Substitutions in a nanobody against a recombinase-like domain

The target is a recombinase-like domain-containing protein from Alphaproteobacteria.

Target sequence: MKKPFIPYNETHQTRCREPDPYENLIGDALEAAFARGATTLGGILPVLVERDIPAPDGGAWSEASLAAELARLAA

Starting nanobody, numbered sequentially along the chain: EVQLVESGGGLVQTGDSLRLSCAASGSLSDPIFTAWFRQAPGKQRELVARVNNSGNIKYADFAKVRFTISRDTAKQTVYLQMSSLRPEDTAVYYCAVFGIPGAYWGQGTQVTVSS

Here is the predicted structure of the unmutated complex.
């Protein structure tokens, strides 16, 4: 049992208010995808998988789940 | 629907400063983050700087001393202040916004730094 980083399958939590760690993980993946020339959700998915970034529901990433997650983060 | 328009690029000399602007036109919902990337001829695009919705900023190593990203959230405008420009900074600089329903990119603005 490692650190309690996902009380509800989110990024690791700490006592200090950390700036959106999961957003940073998503941002890193988007950054990497852009460096490869990707401009669509479909081009971003392989990068999420390569970096082992978990989907919020614990399942596999899809364009639908990525679109839903982006909507959630923007809310 | 969302268009990004970069401006402020141009031809400058080594040591000069230049400020790039990125303005969204159209209806912009809350993006996850806004970023500047650059692409030199024959090279991959690389991050220059990004700012998240929460205000967190990341700079590439080459930029963290010489460049400053800032934003005016009221105008949905992001700036990149570049100082101490070098010929290696010559590239097309792109603004990017990641949000719903996906990613948006500008057409880029050319920055050329001559010796």
């Amino acid at each position: 049992m490692k650190k309690p980083f996902i009380p509800y399958n989110e990024t690791h939590q700490t006592r200090c208010r950390e700036p959106d760690p999961y957003e940073n993980l998503i941002g890193d993946a988007l950054e990497a995808a852009f460096a490869r020339g990707a401009t669509t959700l479909g081009g971003i998915l392989p990068v999420l998988v390569e970096r082992d970034i978990p989907a919020p529901d614990g399942g596999a990433w899809s364009e639908a789940s990525l679109a839903a997650e982006l909507a959630r983060l923007a809310a | 629907e969302v268009q990004l328009v970069e401006s402020g690029g141009g031809l400058v000399q080594t040591g000069d400063s230049l400020r790039l602007s990125c303005a969204a036109s159209g209806s912009l919902s809350d993006p996850i983050f806004t970023a500047w990337f650059r692409q030199a001829p024959g090279k991959q695009r690389e991050l220059v700087a990004r700012v998240n919705n929460s205000g967190n900023i990341k700079y590439a190593d080459f930029a963290k001393v010489r460049f400053t990203i800032s934003r005016d959230t009221a105008k949905q405008t992001v700036y990149l202040q570049m100082s101490s420009l070098r010929p290696e900074d010559t590239a097309v600089y792109y603004c990017a916004v990641f949000g719903i329903p996906g990613a948006y990119w500008g057409q880029g603005t050319q920055v050329t730094v001559s010796s």

All structures and outcomes here are computed, and none has been measured.

What happens when the starting nanobody takes I32V, N53Y, G55T and A103G? In CDR1, Ile32 rests on target Leu70 and Leu73. In CDR2, Asn53 grazes target Glu23 and Leu73, while Gly55 has no lasting contact. In CDR3, Ala103 brushes target Thr39.

Result: The design is predicted to bind more tightly, and all four substitutions carry forward. In a shifted pose, Tyr53 lies against target Glu23 and Leu73 and hydrogen-bonds to the backbone of Glu23 and Gly27. Gly103 forms a backbone hydrogen bond with target Thr39, and Val32 meets target Leu70 and Ala74. The new bonds may help, but no substitution is isolated.

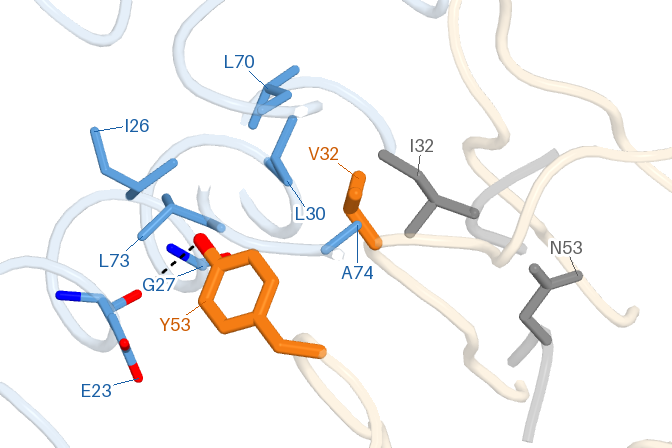
I32V and N53Y near target Glu23, Gly27, Leu70 and Leu73, with old side chains gray, new ones orange and target residues blue. Only one of the repeated predictions is pictured each time, with dashes for its possible hydrogen bonds; the text follows the consensus of the predictions, so the two can differ.

How does that design respond to F33K, Y53F, F98I and G102Q? Phe33 in CDR1 covers target Leu30, Glu31 and Phe34, and Tyr53 holds its backbone bonds. In CDR3, Phe98 sits among target Phe34, Leu41, Ile44 and Leu70, and Gly102 skims Thr39.

Result: It is predicted to bind far more weakly, with no reliable pose. A charge on a greasy surface and the loss of the tyrosine hydroxyl are both plausible causes.

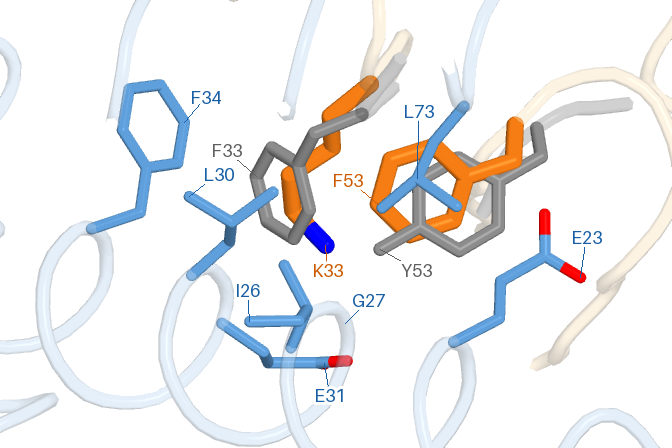
Y53F and F33K near target Glu23, Gly27, Leu30 and Phe34.

What about S54L, V97W, I100W and G103R? Ser54 in CDR2 has no regular partner. In CDR3, Val97 grazes target Phe34, Ile100 contacts Leu70 and Ala71, and Gly103 bonds to Thr39.

Result: Much weaker binding is predicted, and the model cannot place the nanobody with confidence. Three bulky additions may overcrowd CDR3.

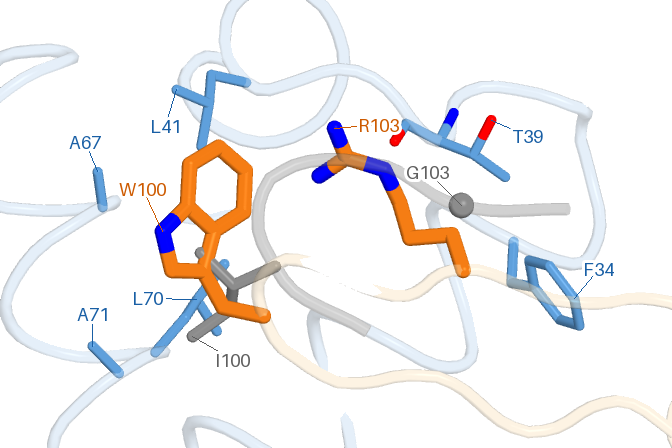
I100W and G103R near target Thr39, Leu70 and Ala71.

Suppose the design takes F33M, S54R, F98L and I100V? Phe33 and Phe98 flank target Phe34, Ile100 lies on the helix bearing target Leu70, and Ser54 is free.

Result: This version is predicted to bind more tightly and becomes the best design so far. Met33 and Leu98 both contact target Leu30 and Phe34, with Leu98 also reaching Ile44. Val100 touches target Ala71, Arg54 just reaches the target's C-terminus, and binder Lys58 gains a salt bridge to target Asp28. Smaller hydrophobic side chains may fit this patch better, though the credit cannot be divided.

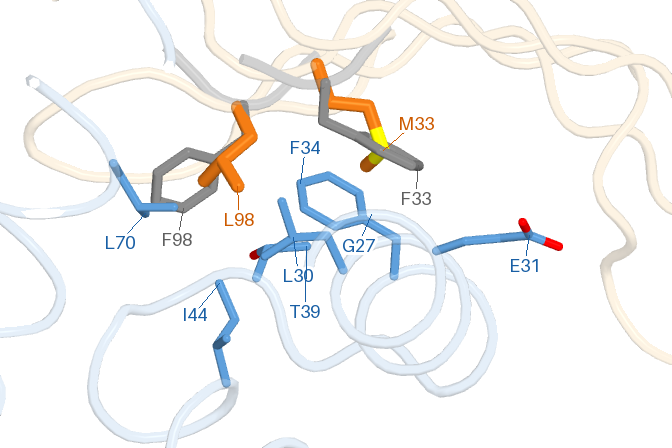
F98L and F33M near target Leu30, Phe34 and Ile44.

What does N56E do alone? Asn56 in CDR2 hydrogen-bonds to target Asn24.

Result: The design is predicted to bind far more weakly and has no dependable pose. Glutamate's side chain cannot donate a hydrogen bond, and its charge probably suits this acidic part of the target poorly.

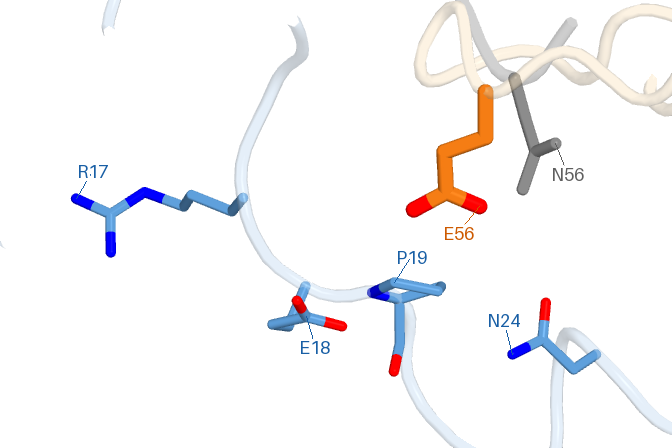
N56E near target Glu18, Pro19 and Asn24.

How do D30G, P31V, N52D and Y53A fare together? Asp30 and Pro31 in CDR1 brush target Ala74, Asn52 in CDR2 skims Gly27 and Leu30, and Tyr53 spans Glu23 and Leu73.

Result: Weaker binding is predicted. Ala53 touches target Ala74 but lacks the tyrosine's hydrogen bonds, and Asp52 sits near the like-charged target Glu23. Binder Arg54 pairs with that glutamate but also approaches target Arg72. Lost bonds and repulsion could both contribute.

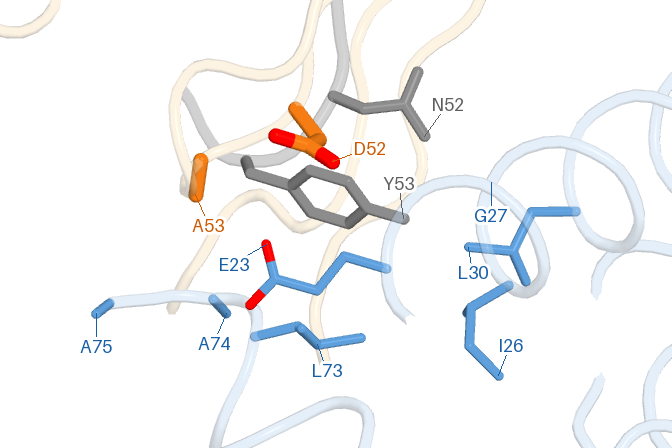
Y53A and N52D near target Glu23, Gly27, Leu73 and Ala74.

What if Y53S is the only substitution? Serine keeps a hydroxyl but drops the ring that lies against target Glu23 and Leu73.

Result: The nanobody is predicted to bind much more weakly. Ser53 hardly reaches either residue, so it is probably too short to bond where tyrosine does.

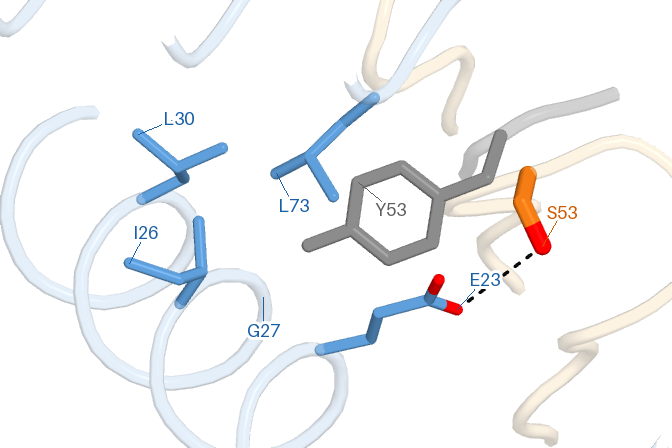
Y53S near target Glu23, Gly27 and Leu73.

And Y53A by itself? This removes both the ring and the hydroxyl facing the target's Glu23–Gly27 helical turn.

Result: Predicted binding is far weaker. Ala53 only grazes target Leu73, and a new contact between binder Val32 and that leucine apparently cannot compensate. The contacts do not explain why the earlier combination containing Y53A loses less.

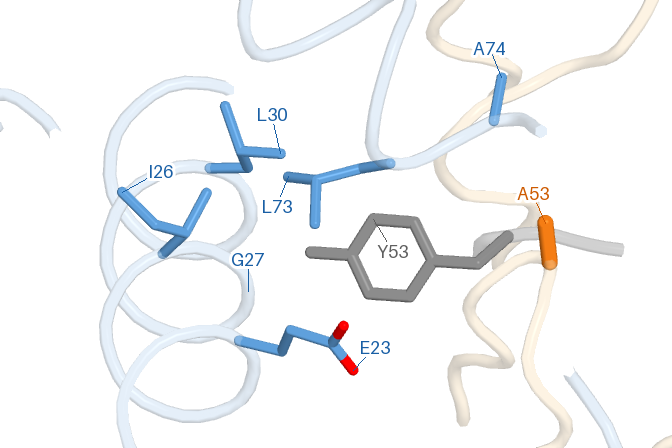
Y53A near target Glu23, Gly27 and Leu73.

What follows from M33N? Met33 rests against target Leu30 and Phe34.

Result: The design is predicted to bind far more weakly, and its placement is uncertain. Phenylalanine and methionine both work here in the models, whereas asparagine and, in combination, lysine fare badly, suggesting a need for a nonpolar side chain.

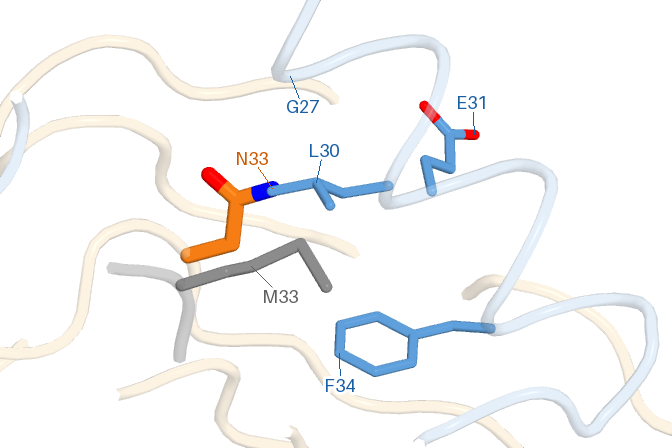
M33N near target Leu30, Glu31 and Phe34.

How does P101F affect things? Pro101 in CDR3 makes only glancing contact with target Leu41.

Result: The nanobody is predicted to bind more tightly, and Phe101 is kept. It too only grazes that leucine, so its own contacts do not explain the gain. Binder Val100 now reaches target Ala67 and framework Phe37 meets target Glu31, suggesting that the interface settles differently without proline.

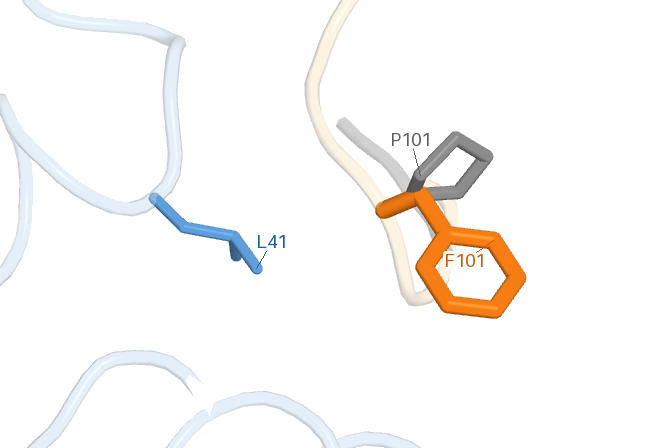
P101F beside target Leu41.

What about L98F, G102E, G103R and Y104F, all in CDR3? Leu98 nestles among target Leu30, Phe34, Ile44 and Leu70. Gly102 skims target Thr39 and Leu41, Gly103 bonds to Thr39, and Tyr104 brushes Phe34.

Result: Far weaker binding is predicted, with no trustworthy pose. Phe98 is tolerated in earlier designs, while both designs carrying G103R fare badly. Replacing glycines may disturb the backbone near target Thr39, though this is not tested alone.

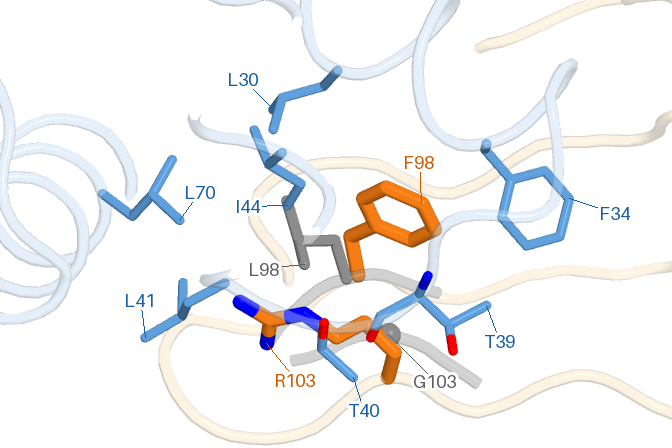
L98F and G103R near target Phe34, Thr39 and Ile44.

What comes of S29D, D30G, P31V and Y53A? In CDR1, Ser29 has no steady partner, and Asp30 and Pro31 graze target Ala74. Tyr53 still bonds to the target backbone.

Result: This design is predicted to bind much more weakly. The substituted CDR1 residues gain nothing, and Ala53 only skims target Leu73 and Ala74. Binder Arg54 trades a backbone bond with target Ala75 for a salt bridge to Glu23. Losing tyrosine is probably enough to explain the drop.

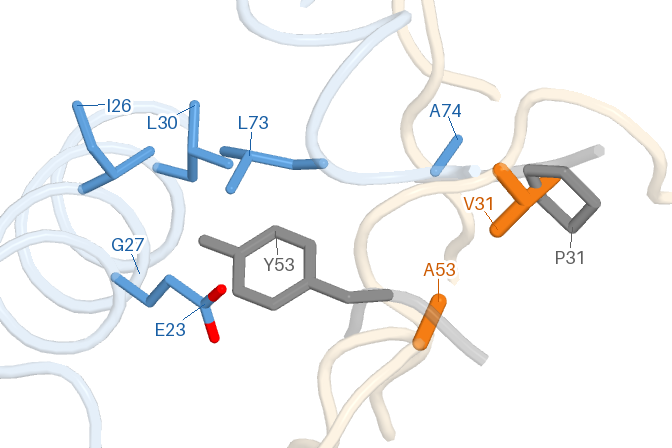
Y53A and P31V near target Glu23, Leu73 and Ala74.

How does N56E behave with Phe101 present? Asn56 still hydrogen-bonds to target Asn24.

Result: Once more, predicted binding is far weaker. Glu56 hardly touches that asparagine, and binder Tyr53 and Arg54 lose their bonds to the target backbone, although Tyr53 finds another bond to Glu23. The added charge may unsettle CDR2 as a whole.

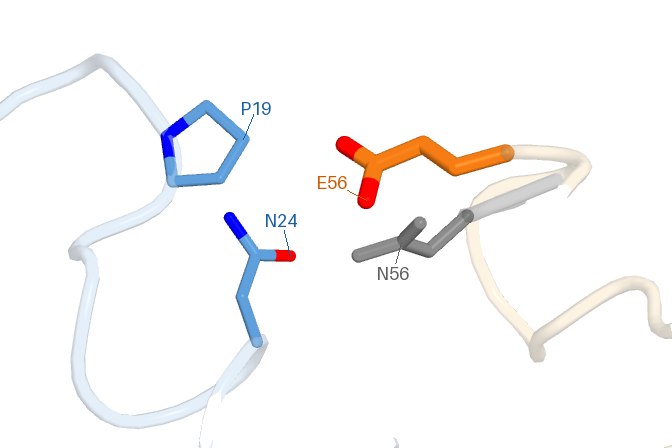
N56E near target Pro19 and Asn24.

What does Y53T bring? A short, branched alcohol replaces the tyrosine linking target Glu23, Gly27 and Leu73.

Result: The nanobody is predicted to bind far more weakly. Thr53 hydrogen-bonds to the backbone of target Leu73 but gives up Glu23 and Gly27. Like serine and alanine, it seems unable to span the two helices.

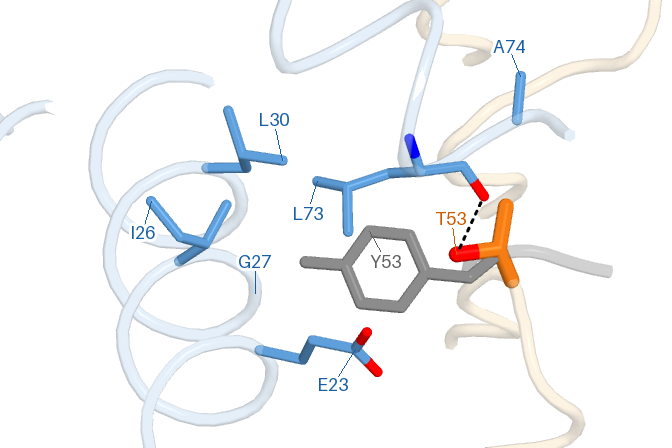
Y53T near target Glu23, Gly27 and Leu73.

Now what of P31Q, Y53F, K58R and V100Y? Pro31 brushes target Ala74, Tyr53 bonds to Glu23 and Gly27, Lys58 in CDR2 forms salt bridges with Asp28 and Glu31, and Val100 contacts Ala67 and Ala71.

Result: It is predicted to bind more weakly. The pose moves, and Phe53 lies broadly against target Glu23, Ile26, Leu70, Leu73 and Ala74 without hydrogen bonds. Arg58 keeps only the bridge to target Asp28, Tyr100 meets target Leu70 and Ala71, and Gln31 has no stable contact. The extra packing may not repay the lost polar interactions.

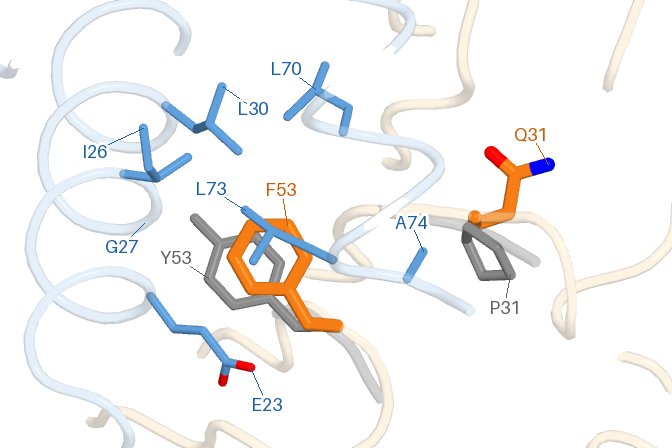
Y53F and P31Q near target Glu23, Ile26 and Leu73, with the old binder laid onto the new pose.

What happens with I57P? Ile57 in CDR2 has no lasting contact with the target.

Result: Tighter binding is predicted, and Pro57 is carried forward. It makes no steady contact either, but binder Arg50 gains a backbone bond to target Gly27, and Thr55 settles on target Arg17. Binder Asn56 leaves target Asn24 for the loop around Arg17. Proline restricts the backbone and may hold CDR2 in a more suitable shape.

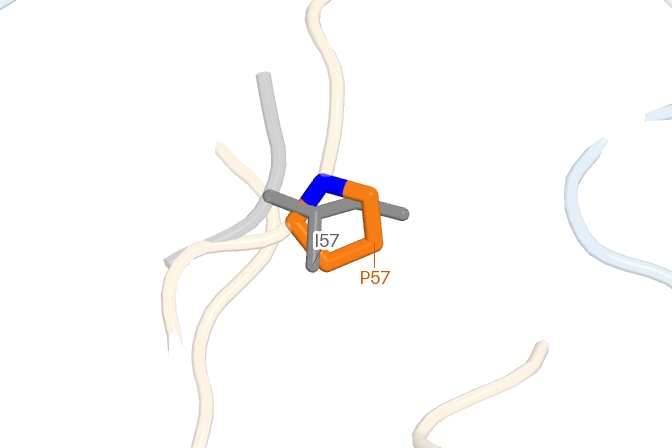
I57P, with the old binder laid onto the new pose and no target residue close enough to draw.

How do P31G, T55Y, N56K and L98F perform? Pro31 grazes target Ala74, and Thr55 lies along Arg17, Glu18 and Pro19. Asn56 contacts target Cys16 and hydrogen-bonds to Arg17 and Glu18, while Leu98 touches Leu30, Phe34 and Ile44.

Result: The design is predicted to bind much more weakly, and no convincing pose emerges. Larger residues at 55 and 56 may spoil the fit against the target loop, but the cause is not isolated.

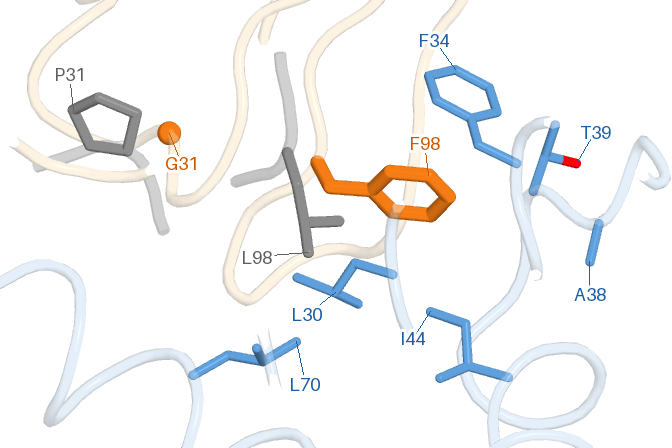
L98F and P31G, with target Leu30, Phe34 and Ile44.

What is the effect of R50A? Arg50 in CDR2 forms salt bridges with target Asp28 and Glu31 and bonds to the backbone of Gly27.

Result: Predicted binding is far weaker. Ala50 scarcely reaches target Glu31, although binder Asn52 now hydrogen-bonds to it. This acidic helix face appears to need the arginine's charge and length.

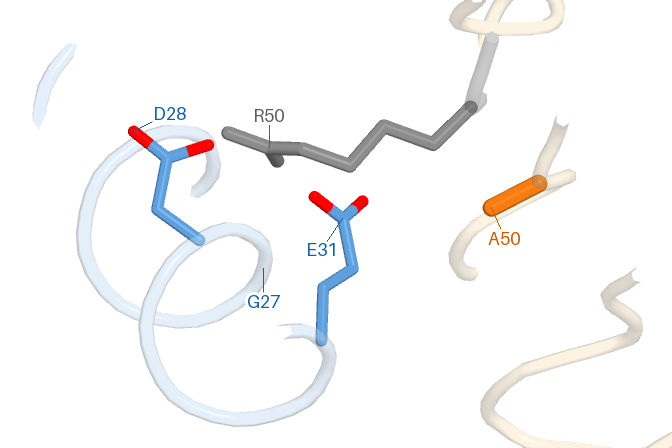
R50A near target Gly27, Asp28 and Glu31.

The best design overall carries I32V, F33M, N53Y, S54R, G55T, I57P, F98L, I100V, P101F and A103G. It has a confidently modelled interface and is predicted to bind far more tightly than the starting nanobody.

Final sequence: EVQLVESGGGLVQTGDSLRLSCAASGSLSDPVMTAWFRQAPGKQRELVARVNYRTNPKYADFAKVRFTISRDTAKQTVYLQMSSLRPEDTAVYYCAVLGVFGGYWGQGTQVTVSS

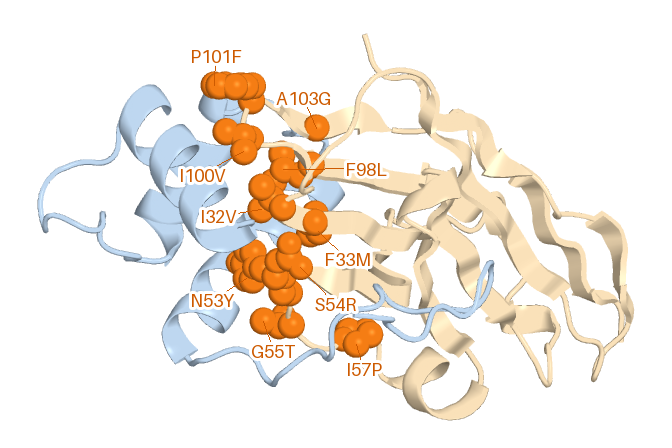
The final complex, with the target pale blue, the binder pale orange and side chains that differ from the start as orange spheres.

For this target, the predictions favor positive charge from binder Arg50 and Lys58 facing target Asp28 and Glu31, and a tyrosine at 53, whose ring and hydroxyl link target Leu73 to the Glu23–Gly27 turn. They favor moderately sized hydrophobic residues at binder positions 32, 33, 98 and 100 over target Leu30, Phe34, Ile44, Leu70 and Ala71, with framework Phe37 and Trp105 also covering Phe34. Binder Thr55 and Asn56 suit the target loop around Arg17, and Gly103 suits the backbone at target Thr39. Pro57 and Phe101 seem to help indirectly.

The predictions argue against shortening 50 or 53, a polar residue at 33, and glutamate at 56. Less certainly, since these appear only in combinations, they disfavor an acid at 52 and large replacements for the glycines at 102 and 103.